# Substitutions in an antibody Fv modelled against a Pseudomonas DUF1652 protein

The target was a DUF1652 domain-containing protein from Pseudomonas.

Target sequence: MLSTLELRHLIESAFLPLSCECRIDPGGSLHAQIFEPVTGRVELLVTGIPASSLSGNLAITKLIGDIRHDLKATHERRGLQRIR

Starting Fv, numbered sequentially along each chain: VH: QVQLVQSGAEVKKPGASVKVSCKAFGYNFTYFLVHWVRQAPGQGLEWVGWILPLLGDTNYAQKFQGRVTMTRDTSISTAYMELSRLRSDDTAVYYCARAIPKYMELDIWGQGTMVTVSS VL: DIQMTQSPSSVSASVGDRVTIACRASESVSNSLNWYQQRPGKAPQLLIYAADKLESGVPSRFSGSGSGTDFTLTINSLQPEDFATYYCQQYSRGTATFGGGTKLEIK

Predicted starting complex, target first:
Amino acid sequence: MLSTLELRHLIESAFLPLSCECRIDPGGSLHAQIFEPVTGRVELLVTGIPASSLSGNLAITKLIGDIRHDLKATHERRGLQRIR
Amino acid sequence: QVQLVQSGAEVKKPGASVKVSCKAFGYNFTYFLVHWVRQAPGQGLEWVGWILPLLGDTNYAQKFQGRVTMTRDTSISTAYMELSRLRSDDTAVYYCARAIPKYMELDIWGQGTMVTVSS
Amino acid sequence: DIQMTQSPSSVSASVGDRVTIACRASESVSNSLNWYQQRPGKAPQLLIYAADKLESGVPSRFSGSGSGTDFTLTINSLQPEDFATYYCQQYSRGTATFGGGTKLEIK
């Protein structure tokens, strides 16, 4: 089983070069803020993920993949808005 | 005990490639970045790049883009750095180090691997 | 790439002296700056992370300060074991960069 510290370190490493601030609230939910480190612009907010559901490499890899997909979608939406 | 143990010294000719290994002990290798840092004799530290072992993602210093490849084998908790088209100015001690996220401090370092490139 | 300029390149000092080493980034790195000590023939060892946080086991005579582009490492009351080379290291935009190093020599 991953420690809380190991889980936070892994999640925060997964979105480089973007910064990630990851915390687990008293209720055991993981929250992650992903932002551009120079400007501070928030790229994505992830809330309410039960840390207990992240108990293996497969679950963590899936979460990272889902977040990366959402980051890509956010970037593409911004690009379309700029073109319109 | 948490440690990183690197492969032994290498002597290479210009134009060859070298692959240095870095085996992790005492912690979960999969979850922490591994950085590679080199130091030419009498010179300072120079960052080469990092790998995230869980996913295999890498990022390389611009200077090494196209010549360096970082890989890992998670089943044996080992990271690798391969540097191709070696030149005499690639002669250096190559270190691996574990990074802690947020500030990317390098808290555990390998013993270093001397790579000598000479004709 | 962010350039890190470290000064002085060397300094001579006596046991008991207070020594200050500077590190400047070409653009802001906020507080993502770390300091390392390297003794001859050894791998570097982490001293300070996040500009001013002391790594476990490092003596309190070491301190760091600064944010943005200008950072300092201070050694209060220099000891014989402190004669080594010191490096700053920043991390920004997925890359790391080391300063050129400061060699601290016994006077």

All structures and binding outcomes described here were predicted computationally rather than measured.

## 1. Heavy Ile100Leu

In the starting Fv, the first parent sequence, heavy Ile100 in CDR-H3 only grazed target His9. Versus this parent, the Ile100Leu variant was predicted to be the weaker binder and was dropped. It yielded no reliable pose, and the marginal original contact did not explain the loss.

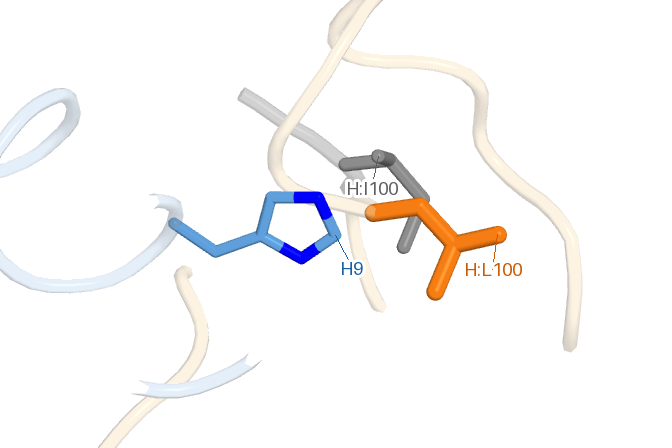
Heavy Ile100Leu overlaid on the parent pose near target His9, with the old side chain gray, the new one orange and target residues blue. In every panel, a dashed line is a polar contact in that particular model; some don't hold up in repeat predictions, and the text doesn't count them.

## 2. Heavy Trp50Val + light Tyr91Met

Heavy Trp50 in CDR-H2 and light Tyr91 in CDR-L3 both rested against target Leu16. Replacing them greatly impaired predicted binding, and the parent was kept. No dependable complex emerged. Leu16 may need aromatic cover, although the effects of the two substitutions could not be separated.

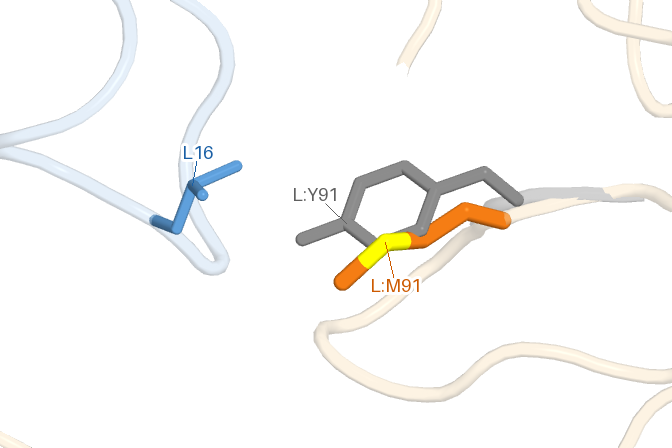
Light Tyr91Met overlaid on the parent pose beside target Leu16.

## 3. Heavy Tyr31Leu

Heavy Tyr31 in CDR-H1 contacted target Leu2, Leu10 and Asn57, hydrogen bonding to the last. Predicted binding after Tyr31Leu was worse than that of the parent sequence, which was retained. The pose was uncertain, but leucine lacks the ring and hydroxyl that probably suited this partly polar patch.

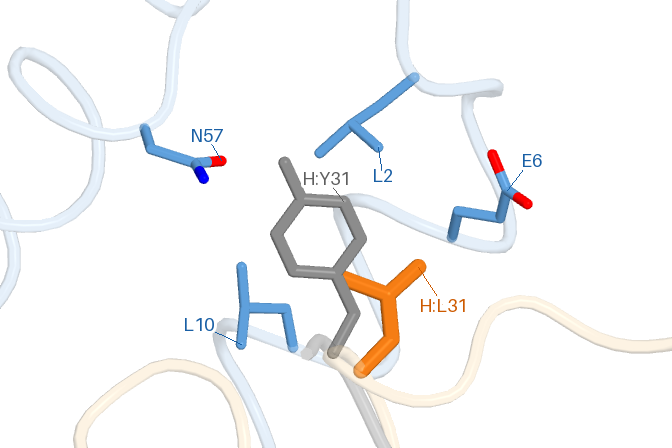
Heavy Tyr31Leu with target Leu2, Glu6, Leu10 and Asn57.

## 4. Heavy Lys102Gly

Heavy Lys102 in CDR-H3 lay against target Glu21 and formed a salt bridge with it. The complex bearing Lys102Gly was predicted to be far looser, and the design was discarded. The binder could not be placed reliably, plausibly because it had lost a charged anchor.

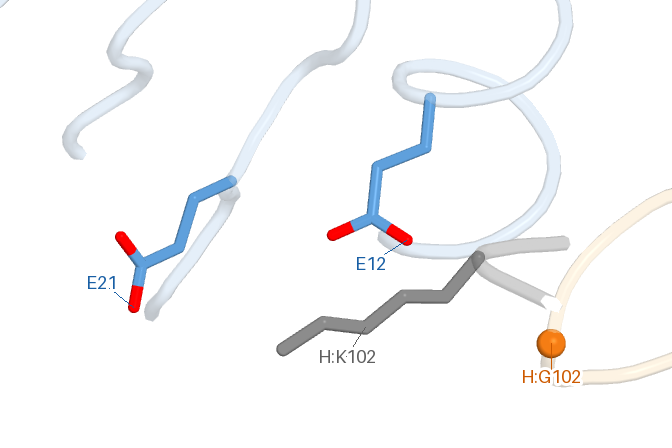
Heavy Lys102Gly with target Glu12 and Glu21.

## 5. Light Gly94Met

Light Gly94 in CDR-L3 made only glancing contact with target Pro17. Versus the parent sequence, the Gly94Met variant was computed to be a much weaker binder and was rejected. Its pose was unresolved. A side chain here may crowd the interface or disturb a loop shape that glycine permits.

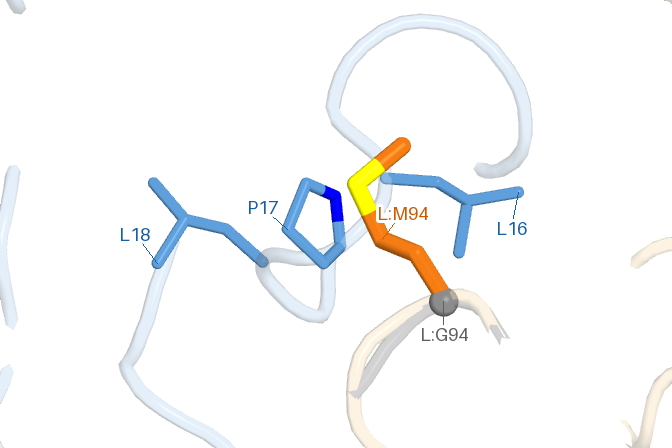
Light Gly94Met overlaid on the parent pose near target Leu16, Pro17 and Leu18.

## 6. Heavy Leu55Trp

Heavy Leu55 in CDR-H2 sat against target Thr61 and Ile64. Leu55Trp severely impaired modelled binding and was not kept. No trustworthy pose was obtained; the indole was probably too bulky for this helical surface.

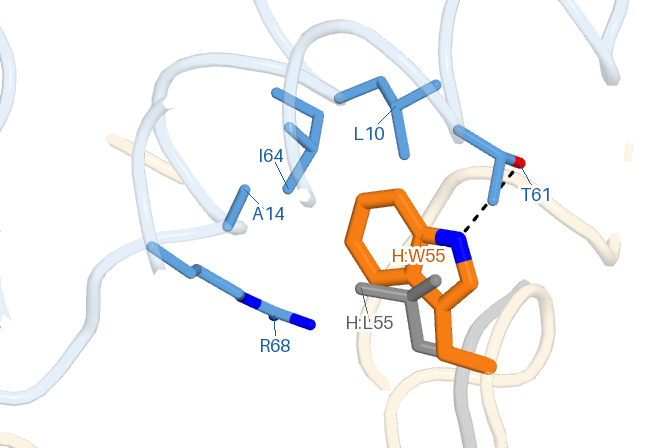
Heavy Leu55Trp with target Leu10, Ala14, Thr61, Ile64 and Arg68.

## 7. Heavy Leu52Tyr

Heavy Leu52 in CDR-H2 packed against target Ser13. Predicted binding after Leu52Tyr was far worse than that of the parent sequence, which stayed in place. The new contacts could not be established, but tyrosine may have been too large to sit so near the helix without displacing its neighbours.

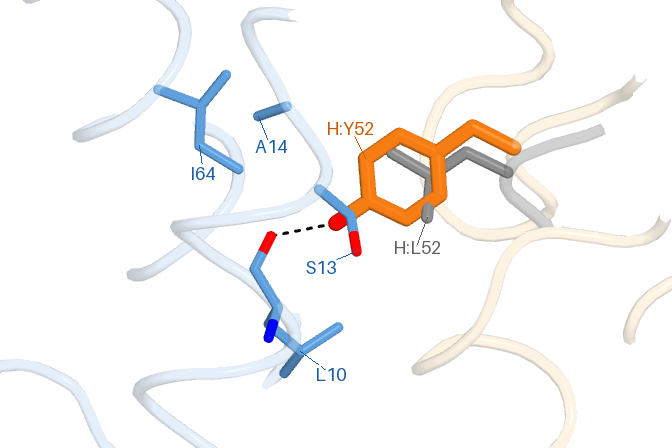
Heavy Leu52Tyr with target Leu10, Ser13, Ala14 and Ile64.

## 8. Heavy Phe32Pro

Heavy Phe32 in CDR-H1 leaned on target His9. The complex bearing Phe32Pro was expected to be looser, and the substitution was dropped. Its geometry remained uncertain. Proline probably sacrificed the aromatic packing and may also have distorted the loop.

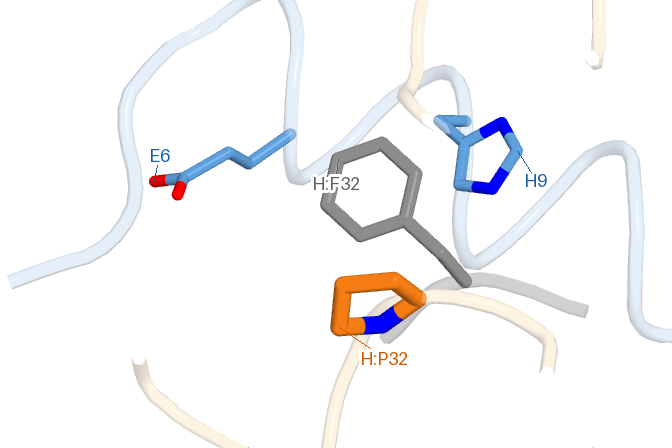
Heavy Phe32Pro with target Glu6 and His9.

## 9. Light Gly94Leu

Light Gly94, at the edge of target Pro17, was changed to leucine. Versus the parent sequence, this variant was predicted to be a far weaker binder and was set aside. Like methionine, leucine gave no reliable pose, again suggesting that the loop accommodated bulk poorly.

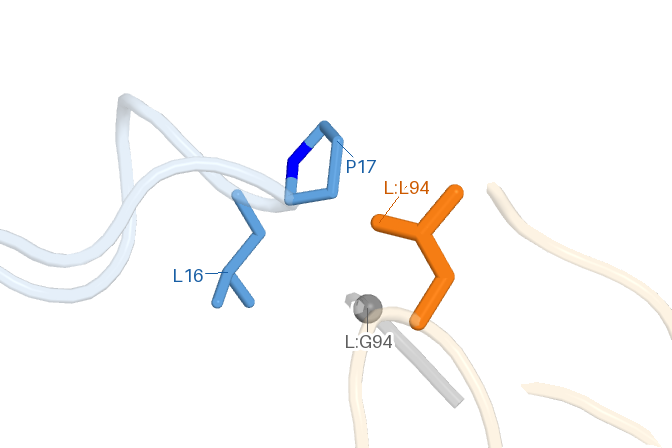
Light Gly94Leu with target Leu16 and Pro17.

## 10. Heavy Pro101Gly

Heavy Pro101 in CDR-H3 rested against target His9. Pro101Gly improved predicted binding and entered the parent sequence. The glycine backbone hydrogen bonded to His9, while heavy Leu52 lost its packing against target Ser13. Removing the proline ring frees an amide and relaxes the backbone, which probably allowed the new bond.

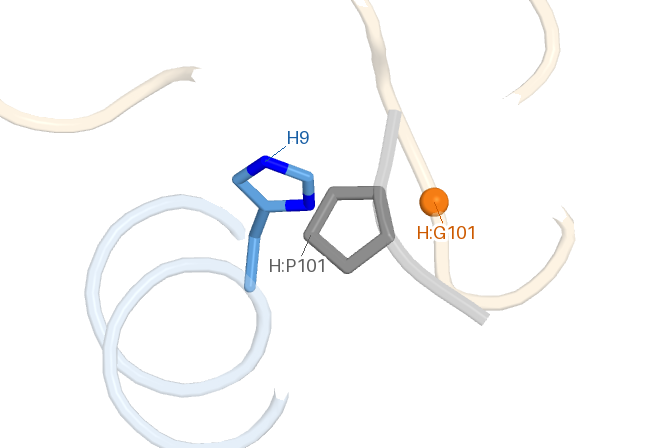
Heavy Pro101Gly near target His9, with the previous binder overlaid on the new pose.

## 11. Heavy Phe32Tyr + heavy Met104Trp

Heavy Phe32 now contacted target Glu6 and His9, while heavy Met104 in CDR-H3 skimmed target His9, Ser13 and Leu16. Predicted binding after both substitutions was worse than that of the parent sequence, and neither was kept.

Tyr32 hydrogen bonded to Glu6 but no longer packed against His9, and Trp104 lay against Leu16. Heavy Tyr31 also lost its hold on target Asn57. These losses may have outweighed the gains, although neither substitution was tested alone.

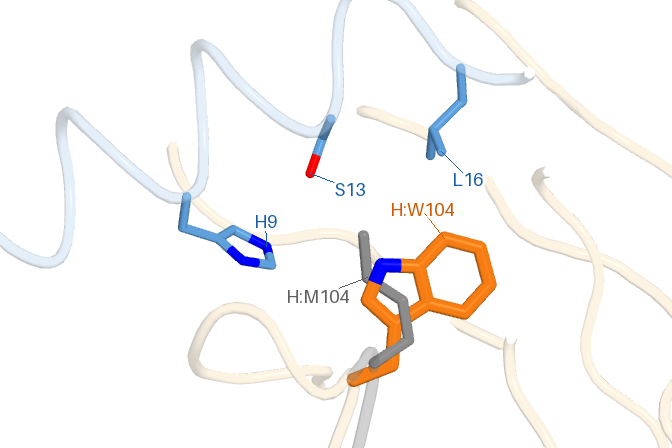
Heavy Met104Trp with target His9, Ser13 and Leu16.

## 12. Heavy Lys102Arg

Heavy Lys102 formed a salt bridge with target Glu21. The complex bearing Lys102Arg was predicted to be tighter, and this design became the parent.

Arginine instead packed and paired with target Glu12 and hydrogen bonded to the backbone of target Cys22. The backbone bond to target His9 passed from heavy Gly101 to heavy Leu33. The broad guanidinium group probably bridged enough acceptors to offset its closeness to the positive target Arg8.

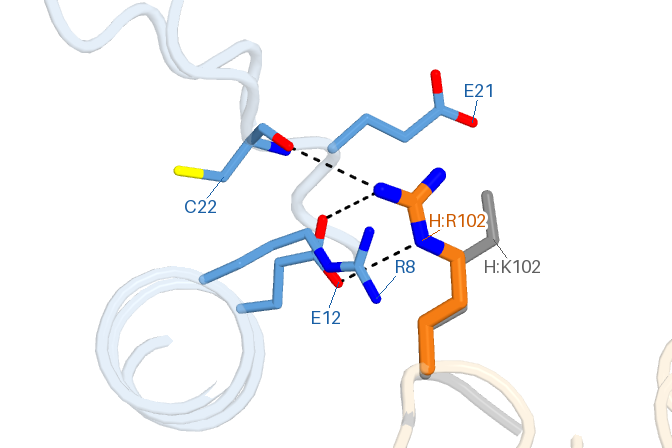
Heavy Lys102Arg with target Arg8, Glu12, Glu21 and Cys22.

## 13. Light Gly94Tyr

Light Gly94 brushed target Leu16 and Pro17. Versus the parent sequence, the Gly94Tyr variant was modelled as the weaker binder and was discarded. Tyrosine packed against both residues and heavy Gly101 regained its bond to target His9, but light Tyr91 lost its packing against Leu16. The added bulk apparently disturbed an existing fit.

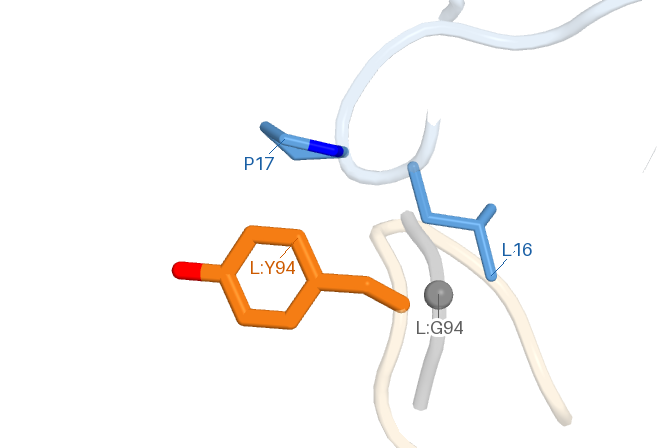
Light Gly94Tyr with target Leu16 and Pro17.

## 14. Heavy Asn28Ser

Heavy Asn28 in CDR-H1 hydrogen bonded to target Glu6. Asn28Ser left predicted binding about the same and was not adopted. Serine preserved that bond, which probably made the two residues interchangeable. The bond from heavy Gly101 to target His9 reappeared without evident benefit.

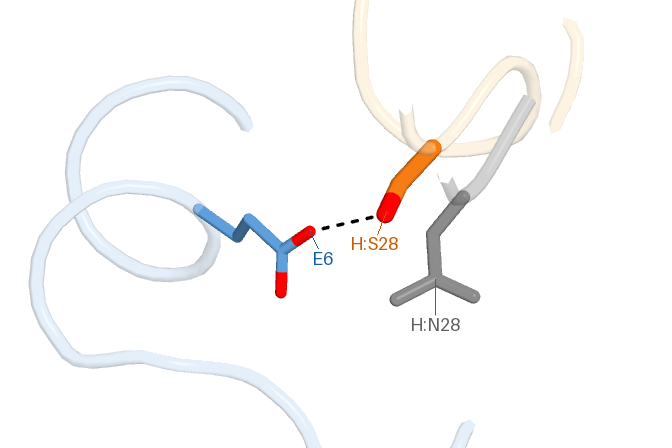
Heavy Asn28Ser with target Glu6.

## 15. Heavy Asn28Gly

Heavy Asn28, still bonded to target Glu6, was changed to glycine. Predicted binding was better than that of the parent sequence, and the substitution was carried forward. Gly28 scarcely reached Glu6, but heavy Phe32 gained packing against target Leu5. Loop freedom may have mattered more than the side-chain hydrogen bond.

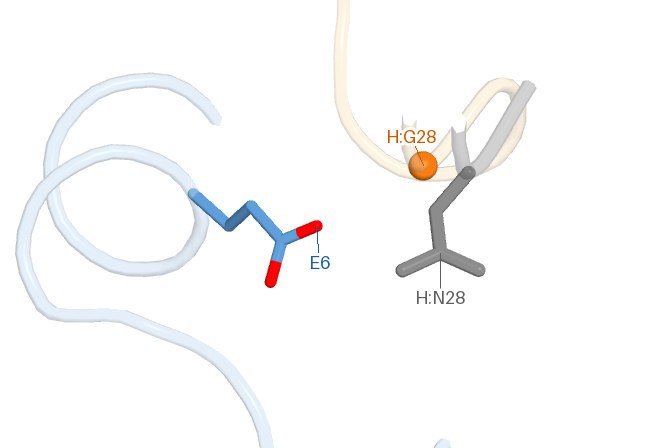
Heavy Asn28Gly with target Glu6.

## 16. Heavy Gly28Arg + heavy Tyr31Ala

Heavy Gly28 grazed target Glu6, whereas heavy Tyr31 spanned target Leu2, Glu6, Leu10 and Asn57. The complex bearing both substitutions was computed to be looser, so the parent was retained.

Arg28 formed a salt bridge with Glu6, contacted Leu2 and bonded to the backbone of target Met1. Ala31 reached only Glu6. Losing the tyrosine plausibly outweighed these additions, consistent with design 3, although arginine's own effect was not isolated.

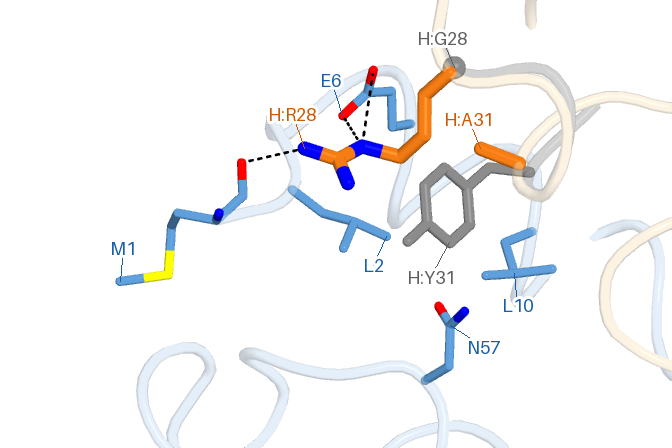
Heavy Gly28Arg + heavy Tyr31Ala with target Met1, Leu2, Glu6, Leu10 and Asn57.

## 17. Heavy Ile100Leu + light Ser92Val

Heavy Ile100 lightly touched target Leu5 and His9, and light Ser92 in CDR-L3 had no consistent target contact. Together the substitutions improved predicted binding, and both joined the parent sequence.

Leu100 packed against His9, and Val92 grazed target Pro37 and Val38. Heavy Gly28 and Arg102 gained backbone hydrogen bonds to target Glu6 and Glu12, respectively, and Arg102 settled against target Glu21. Heavy Phe32 lost its packing with Leu5, heavy Leu33 its bond to His9, and light Tyr91 its packing with target Leu16.

Because Ile100Leu alone had fared worse in design 1, the gain may have depended on Val92, the intervening substitutions or both.

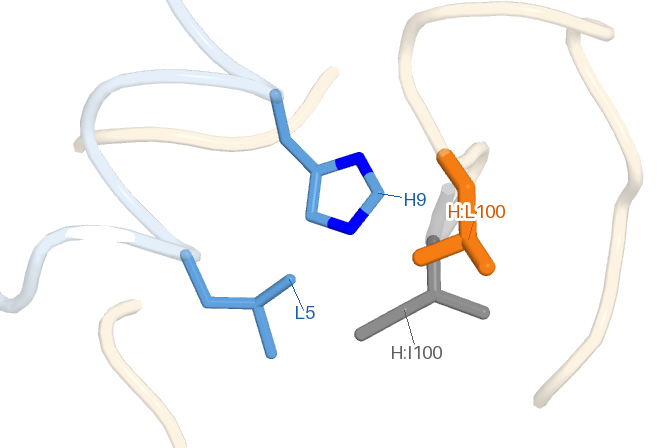
Heavy Ile100Leu with target Leu5 and His9.

## 18. Heavy Leu52Tyr + light Arg93Lys

Heavy Leu52 now contacted target Leu10, while light Arg93 in CDR-L3 lay against target Pro17 and formed a salt bridge with target Glu36. Predicted binding after both substitutions was far worse than that of the parent sequence, which was kept.

Tyr52 contacted target Leu10, Ser13 and Ala14 and bonded to the Leu10 backbone, but Lys93 lacked the salt bridge and only brushed Pro17. Heavy Gly28 and Tyr31 lost their bonds to target Glu6 and Asn57. Tyrosine, already unfavorable in design 7, may have displaced CDR-H1; lysine's share remained unknown.

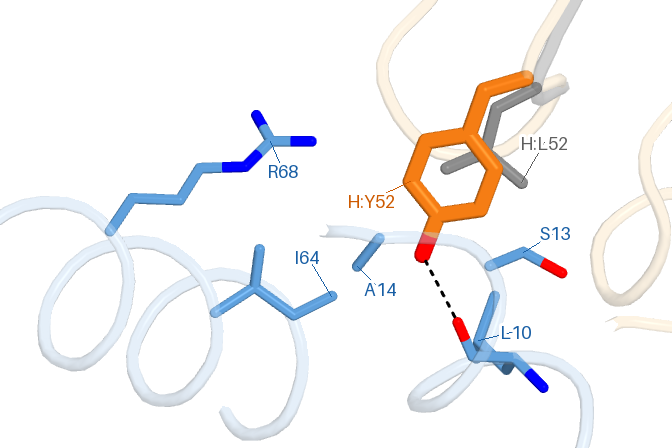
Heavy Leu52Tyr with target Leu10, Ser13, Ala14, Ile64 and Arg68.

## Final design and target preferences

Design 17 ranked highest, with predicted binding far better than that of the starting Fv. It carried heavy Asn28Gly + Ile100Leu + Pro101Gly + Lys102Arg and light Ser92Val.

Final sequence: VH: QVQLVQSGAEVKKPGASVKVSCKAFGYGFTYFLVHWVRQAPGQGLEWVGWILPLLGDTNYAQKFQGRVTMTRDTSISTAYMELSRLRSDDTAVYYCARALGRYMELDIWGQGTMVTVSS VL: DIQMTQSPSSVSASVGDRVTIACRASESVSNSLNWYQQRPGKAPQLLIYAADKLESGVPSRFSGSGSGTDFTLTINSLQPEDFATYYCQQYVRGTATFGGGTKLEIK

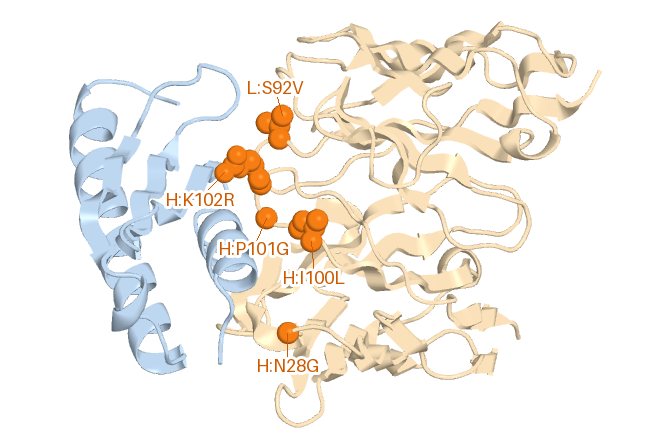
The final complex, with the target pale blue, the binder pale orange and side chains that differ from the start as orange spheres.

The predictions favored aromatic and aliphatic packing along the target helices. This meant tyrosine at heavy 31 against target Leu10 and Asn57, phenylalanine at heavy 32 against target Glu6 and His9, and leucines at heavy 52 and 55. They also favored glycine at heavy 28 and 101, where the backbone supplied hydrogen bonds, and a positive residue at heavy 102, preferably arginine, facing target Glu12 and Glu21.

In the final model, heavy Trp50 and Met104 covered target Leu16, while heavy Asp57 and light Arg93 paired with target Arg68 and Glu36, respectively; none of these was varied alone. The predictions disfavored large aromatics at heavy 52 and 55, bulky replacements for light Gly94, removal of the interface's aromatic rings and loss of the charge at heavy 102.